# Side-chain replacements in a minibinder against a Bacillota cytidine deaminase

A tyrosine on a short helix stands out from a binding site built mostly of loops. It belongs to a cytidine deaminase from Bacillota, the target of the 77-residue helical minibinder examined here. All complexes are computer models, and all outcomes are predictions drawn from them, not measurements.

Target sequence: MINKEELKNEAIKARELSYSPYSHFKVGAALLTKDGKYIYGANIENSAYGLCLCAERNAIFGAYMQGYKKEDIIALGLVTDSPKLASPCGSCRQVMSELLSHDVPVYMFTLKGEELVKTVEELLPYSFDSDNLDK

Starting binder: SEELIREFVEGGFSYDDVREAYEYYLGEDAYFTRRALQTMAIYAHVAGVSFYDAYEYYRDDPDLLREAVEDWAREHQ

In the starting model, binder helix 3 lies against target Tyr22, Phe25 and Tyr49, while helix 5 follows the target loop from Tyr19 to His24. Every replacement is made in the binder, and each mutant is compared with the parent, the best design up to that point.

## 1. Positions 41, 58 and 64

Changing alanine 41 to tyrosine, tyrosine 58 to serine and leucine 64 to asparagine sends computed binding sharply down. In the parent, these residues respectively touch target Tyr49, hydrogen-bond to the backbone of Ser23 and rest on His24. The mutant cannot be placed reliably on the target. Crowding at 41 and lost reach at 58 are both plausible, but the effects cannot be separated.

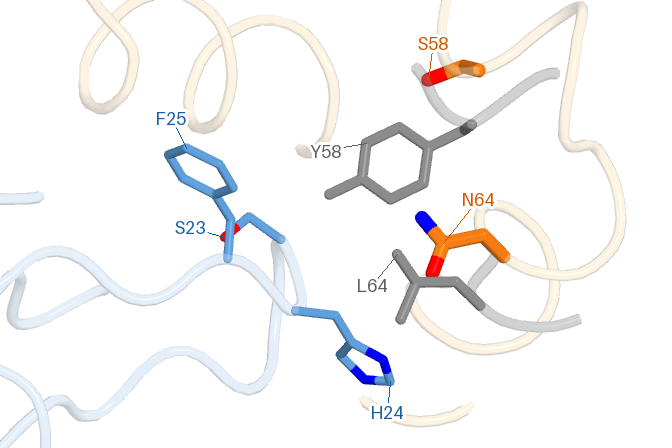
Leucine 64 to asparagine and tyrosine 58 to serine near target Ser23, His24 and Phe25, with old side chains gray, new ones orange and target residues blue. The close-ups each come from a single predicted structure, whose polar contacts are dashed; the text follows the consensus of the predictions, so the two can differ.

## 2. Positions 47 and 75

With alanine 47 to tryptophan and glutamate 75 to methionine, the binder underperforms in silico. The parent's Ala47 meets target Phe25, and its Glu75 hydrogen-bonds to target Tyr19 while lying against Pro21 and Tyr22. No dependable binding mode emerges for the mutant. The indole may be too large, although methionine also forfeits the hydrogen bond.

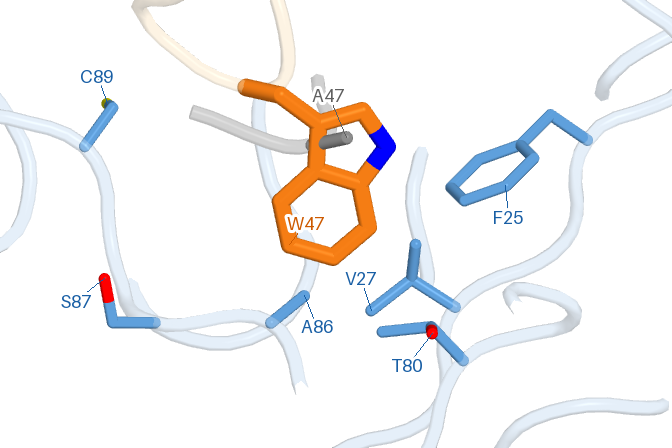
Alanine 47 to tryptophan, with target Phe25, Val27, Thr80 and Ala86.

## 3. Position 47

Alanine 47 to leucine, on its own, is predicted to destabilize the complex. The methyl group that touched target Phe25 becomes a branched chain, and the binder's placement turns uncertain. This parent may lack room for the extra volume.

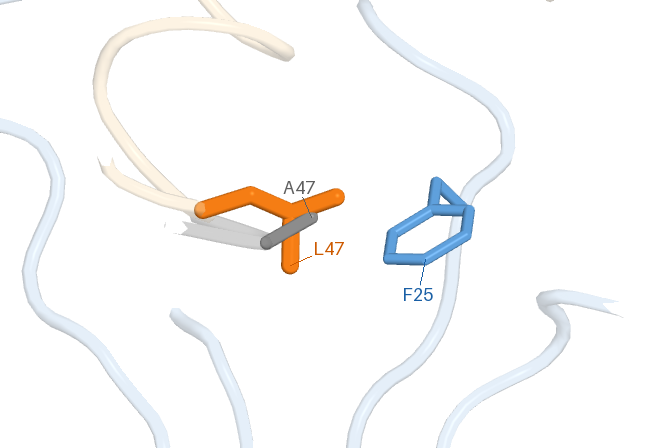
Alanine 47 to leucine beside target Phe25.

## 4. Positions 72 and 75

Tryptophan 72 to phenylalanine with glutamate 75 to tyrosine leaves computed binding about level. The smaller ring at 72 still covers target Tyr22 and Ser47. Binder Tyr75 keeps contact with target Pro21 and Tyr22 and trades the hydrogen bond to Tyr19 for packing, suggesting that this bond is replaceable.

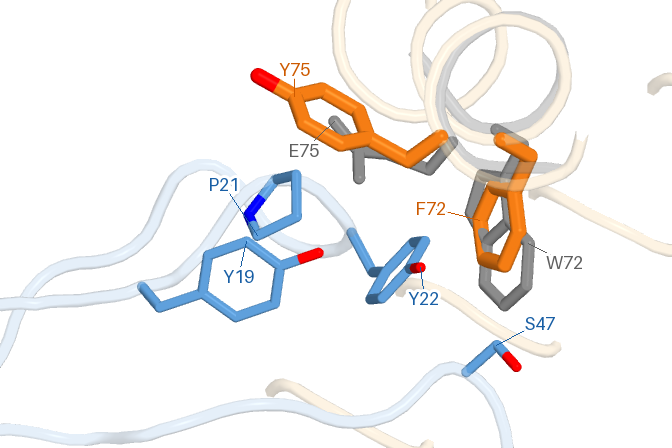
Glutamate 75 to tyrosine and tryptophan 72 to phenylalanine, with target Tyr19, Pro21, Tyr22 and Ser47.

## 5. Positions 47 and 76

The mutant combining alanine 47 to glycine and histidine 76 to tyrosine matches the parent in silico. Lacking a side chain, position 47 only grazes target Phe25, while position 76 shifts from target Tyr22 to Ser47. Binder Tyr57 also picks up target Pro83, so small losses and gains may cancel.

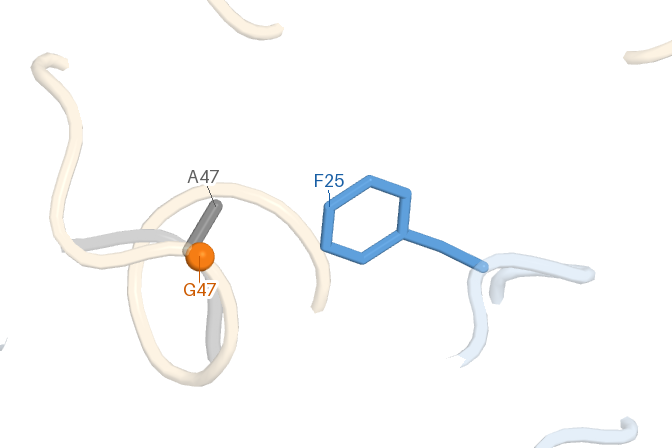
Alanine 47 to glycine next to target Phe25.

## 6. Position 42

Isoleucine 42 to valine has essentially no predicted effect on stability. Though a carbon shorter, valine still reaches target Tyr22, Glu45, Tyr49 and Cys52. A branched hydrophobic side chain of either length appears to serve, and the starting design remains the parent.

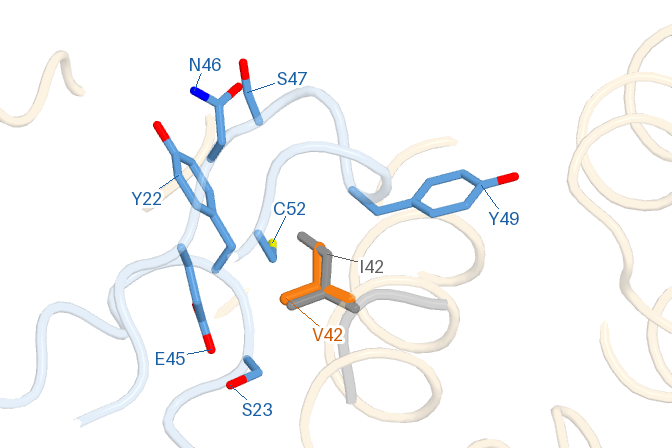
Isoleucine 42 to valine among target Tyr22, Glu45, Tyr49 and Cys52.

## 7. Positions 47, 57 and 75

Alanine 47 to leucine, tyrosine 57 to asparagine and glutamate 75 to methionine together raise computed binding, and this mutant becomes the parent. Binder Leu47 leaves target Phe25 for Val27, Thr80 and Ala86, a patch whose methyl groups suit an aliphatic chain. The backbones of binder Leu47 and Gly48 both hydrogen-bond to target Ser87.

Binder Asn57 settles against target Phe25, which the tyrosine only brushed, and Met75 retains target Pro21 and Tyr22 without the bond to Tyr19. Binder Tyr43 and His45 gain hydrogen bonds to target Ser82 and Arg57, respectively, while Thr39 loses its bond to the target Tyr22 backbone.

Since leucine alone was unfavorable, its effect depends on its companions. Shrinking residue 57 may let helix 3 reseat, but no mutant isolates that step.

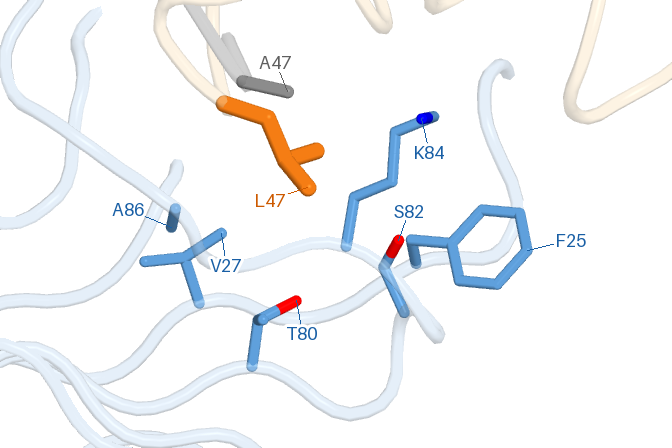
Alanine 47 to leucine, with target Phe25, Val27, Thr80 and Ala86.

## 8. Position 42

Isoleucine 42 to alanine is predicted to destabilize the complex severely. The parent's isoleucine sits among target Tyr22, Glu45, Ser47, Tyr49 and Cys52, whereas the mutant has no well-defined position. Given that valine was tolerated earlier, a lone methyl probably leaves too much of this space empty.

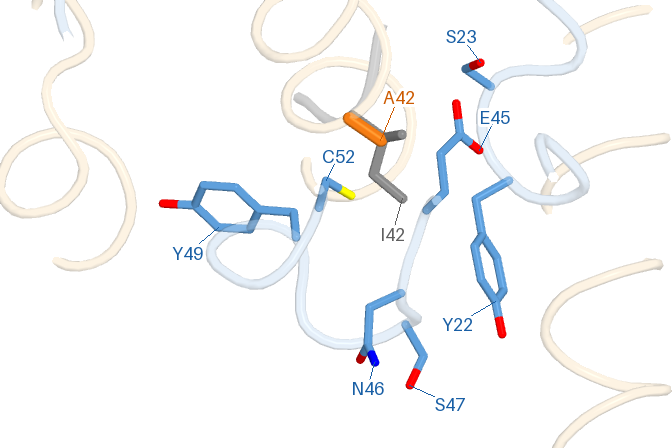
Isoleucine 42 to alanine, with target Tyr22, Glu45, Ser47, Tyr49 and Cys52.

## 9. Position 68

Computed binding goes down with alanine 68 to proline. Proline contacts target His24 more fully than alanine did, but binder Leu64 loses His24 and binder His45 loses its bond to target Arg57. Having no amide hydrogen, proline may distort helix 5.

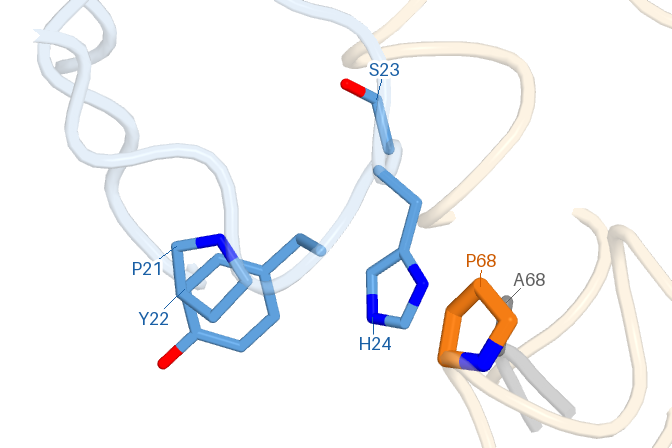
Alanine 68 to proline beside target Tyr22 and His24.

## 10. Positions 13, 42 and 68

Phenylalanine 13 to glutamate, isoleucine 42 to valine and alanine 68 to isoleucine give a mutant that underperforms in silico. Binder Glu13 nearly loses target Tyr49, Val42 keeps its partners except target Ser47, and Ile68 gains packing against target Tyr22 and His24. The salt bridge from binder Glu56 to target Lys84 also disappears. Exchanging a ring for a charge beside Tyr49 is a likely cost, though it is not tested alone.

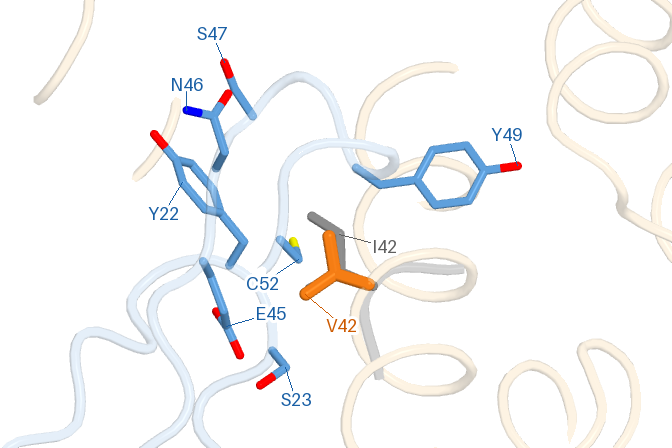
Isoleucine 42 to valine, with target Tyr22, Glu45, Ser47, Tyr49 and Cys52.

## 11. Positions 47 and 58

Under leucine 47 to tyrosine and tyrosine 58 to phenylalanine, computed binding falls steeply. The mutant yields no trustworthy arrangement. A rigid ring may not fit where leucine met target Val27, Thr80 and Ala86, and phenylalanine lacks the hydroxyl for bonding to the target Ser23 backbone. Either could be responsible.

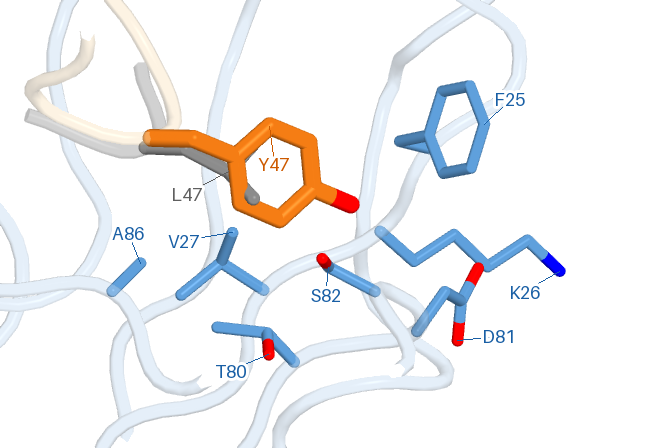
Leucine 47 to tyrosine near target Phe25, Val27, Thr80 and Ala86.

## 12. Position 76

Histidine 76 to glutamine performs on a par with the parent in silico. The histidine hydrogen-bonds to target Tyr22, while glutamine forms no lasting contact. This bond at the binder's end seems to contribute little, perhaps because water competes for it. Histidine stays.

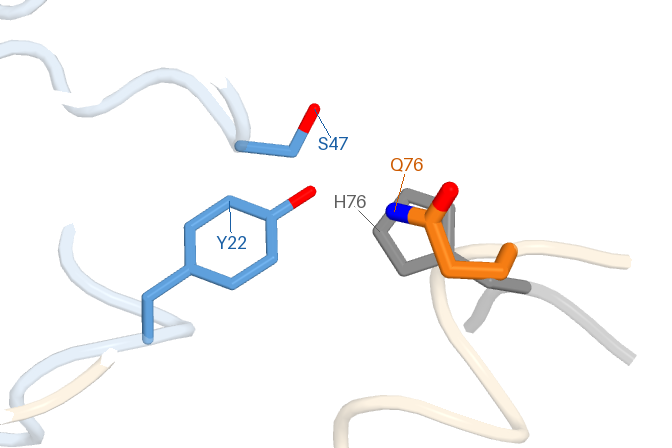
Histidine 76 to glutamine near target Tyr22 and Ser47.

## 13. Positions 13 and 46

Phenylalanine 13 to valine plus valine 46 to alanine is predicted to destabilize the complex greatly. The parent's side chains lie against target Tyr49 and Asn43, respectively, and the mutant's docking is unresolved. Both replacements remove nonpolar surface, which may leave gaps in two places.

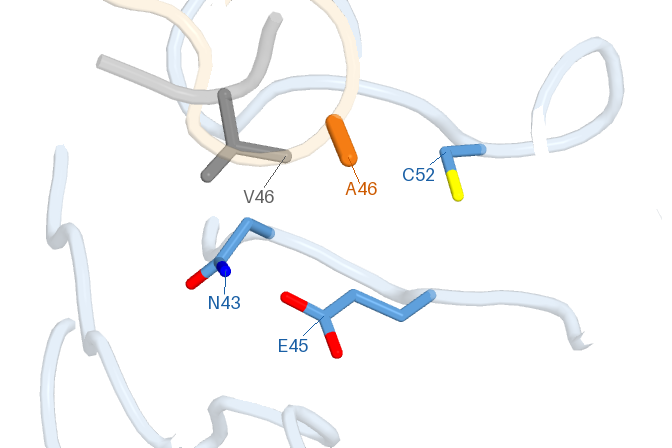
Valine 46 to alanine, with target Asn43, Glu45 and Cys52.

## 14. Positions 41 and 46

The binder bearing alanine 41 to lysine and valine 46 to serine underperforms in silico. Its Lys41 still touches target Tyr49, and Ser46 swaps packing against target Asn43 for a hydrogen bond to Glu45. However, binder Phe8 and Ile42 lose Tyr49, and His45 shifts and gives up its bond to the target Cys52 backbone. The new polar contact apparently cannot repay the disturbed packing.

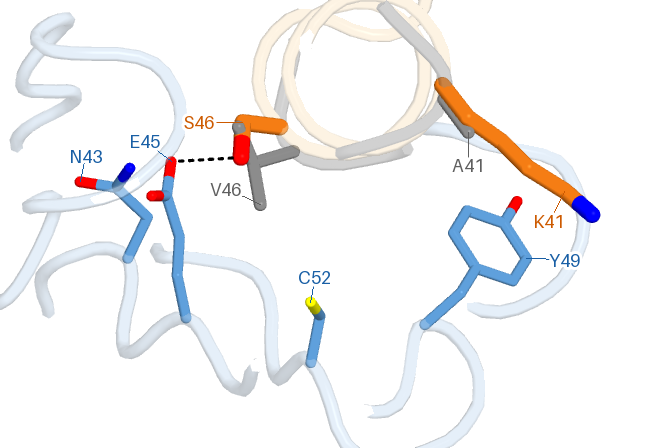
Valine 46 to serine and alanine 41 to lysine, with target Asn43, Glu45 and Tyr49.

## 15. Positions 39, 43 and 48

Computed binding drops markedly after threonine 39 to tyrosine, tyrosine 43 to histidine and glycine 48 to glutamate. In the parent, Thr39 hardly engages the target, Tyr43 lies against target Ser23 and Phe25 and bonds to Ser82, and the Gly48 backbone bonds to target Ser87. The mutant finds no convincing fit. Histidine may fall short of Ser82, and glutamate may crowd the close backbone approach, but neither is isolated.

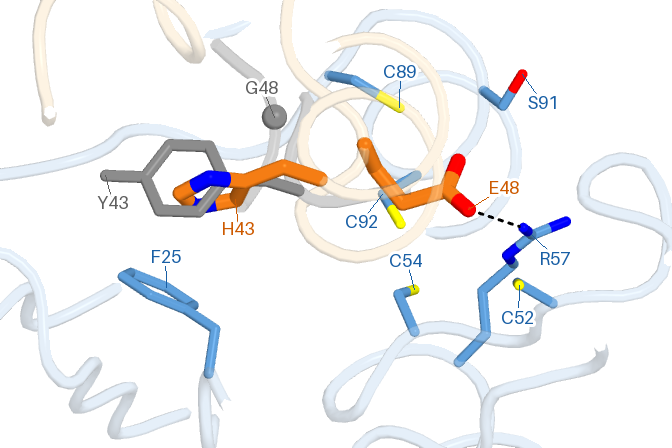
Glycine 48 to glutamate and tyrosine 43 to histidine, with target Phe25, Cys52, Arg57 and Cys89.

## 16. Positions 8, 13 and 49

Replacing phenylalanine 8 with leucine, phenylalanine 13 with isoleucine and valine 49 with arginine makes the binder underperform badly in silico. Both phenylalanines contact target Tyr49 in the parent, while the valine merely skims target Leu85. The modelled complex is too uncertain to read. Loss of the rings is a plausible cause, as is the bulky new charge.

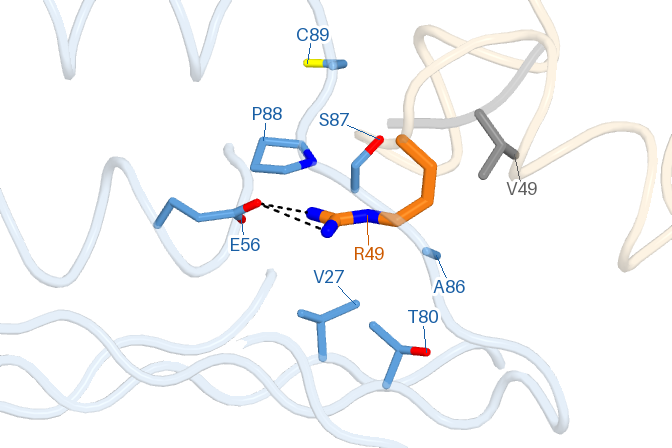
Valine 49 to arginine, with target Ala86, Ser87, Pro88 and Cys89.

## 17. Positions 45 and 67

Histidine 45 to isoleucine with glutamate 67 to asparagine is predicted to stabilize the complex, and both replacements pass into the parent. Binder position 45 surrenders hydrogen bonds to target Arg57 and the Cys52 backbone and instead packs against Tyr49. Binder Glu7 gains a backbone hydrogen bond to that tyrosine, while Asn67 largely withdraws from target His24. Nonpolar cover for Tyr49 may be worth more than the lost bonds, although position 67 could share the credit.

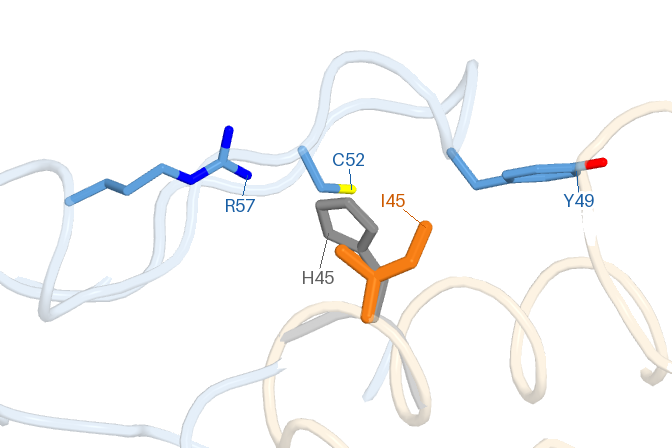
Histidine 45 to isoleucine, with target Tyr49, Cys52 and Arg57.

## 18. Position 39

With threonine 39 to isoleucine alone, the mutant outperforms the parent in silico and is kept. Threonine only skirted target Tyr22 and Ser23, whereas isoleucine lies against Tyr22. It preserves the branched shape but substitutes an ethyl group for the hydroxyl, which probably suits the aromatic ring better.

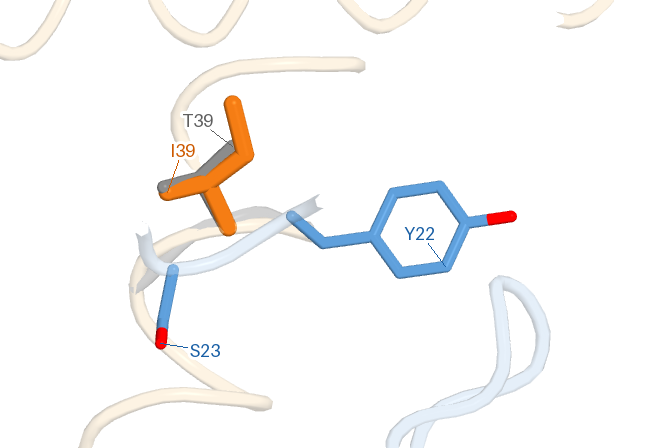
Threonine 39 to isoleucine beside target Tyr22 and Ser23.

## The resulting interface

The best design is mutant 18, which carries Ile39, Ile45, Leu47, Asn57, Asn67 and Met75. Its computed binding is far above that of the starting design, and its interface is modelled with confidence.

Final binder: SEELIREFVEGGFSYDDVREAYEYYLGEDAYFTRRALQIMAIYAIVLGVSFYDAYENYRDDPDLLRNAVEDWARMHQ

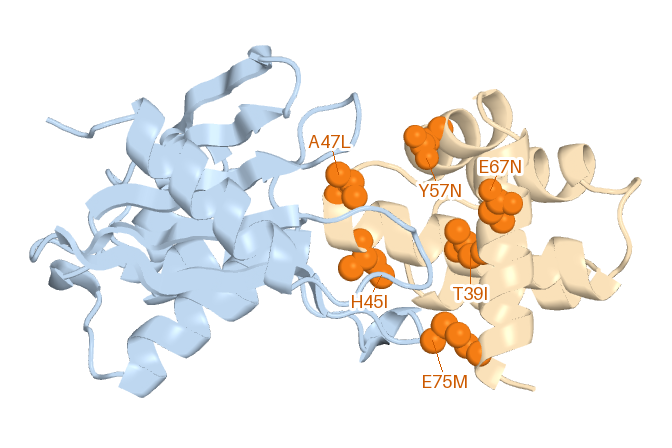
The final complex, with the target pale blue, the binder pale orange and side chains that differ from the start as orange spheres.

The predictions favor nonpolar cover for the target's tyrosines. Target Tyr49 is enclosed by binder Phe8, Phe13, Ala41 and Ile45, and target Tyr22 by binder Ile39, Trp72 and Met75. Position 42 bridges the two and needs a hydrophobic side chain such as isoleucine or valine. Leucine at 47 suits target Val27, Thr80 and Ala86, but is favored only alongside Asn57 and Met75.

The best model also keeps hydrogen bonds from binder Tyr43 to target Ser82, from binder Tyr58 to the target Ser23 backbone, and from the backbone of binder Leu47 and Gly48 to target Ser87. Binder Asp53 and Glu56 form salt bridges with target Lys84. Positions 72, 75 and 76 appear more permissive.

The clearest things to avoid, according to the predictions, are alanine at 42, proline at 68 and leucine at 47 without its companions. Evidence from combined replacements also argues against large rings at 47, side chains smaller than valine at 46, and removing Phe13, Gly48 or the Tyr58 hydroxyl.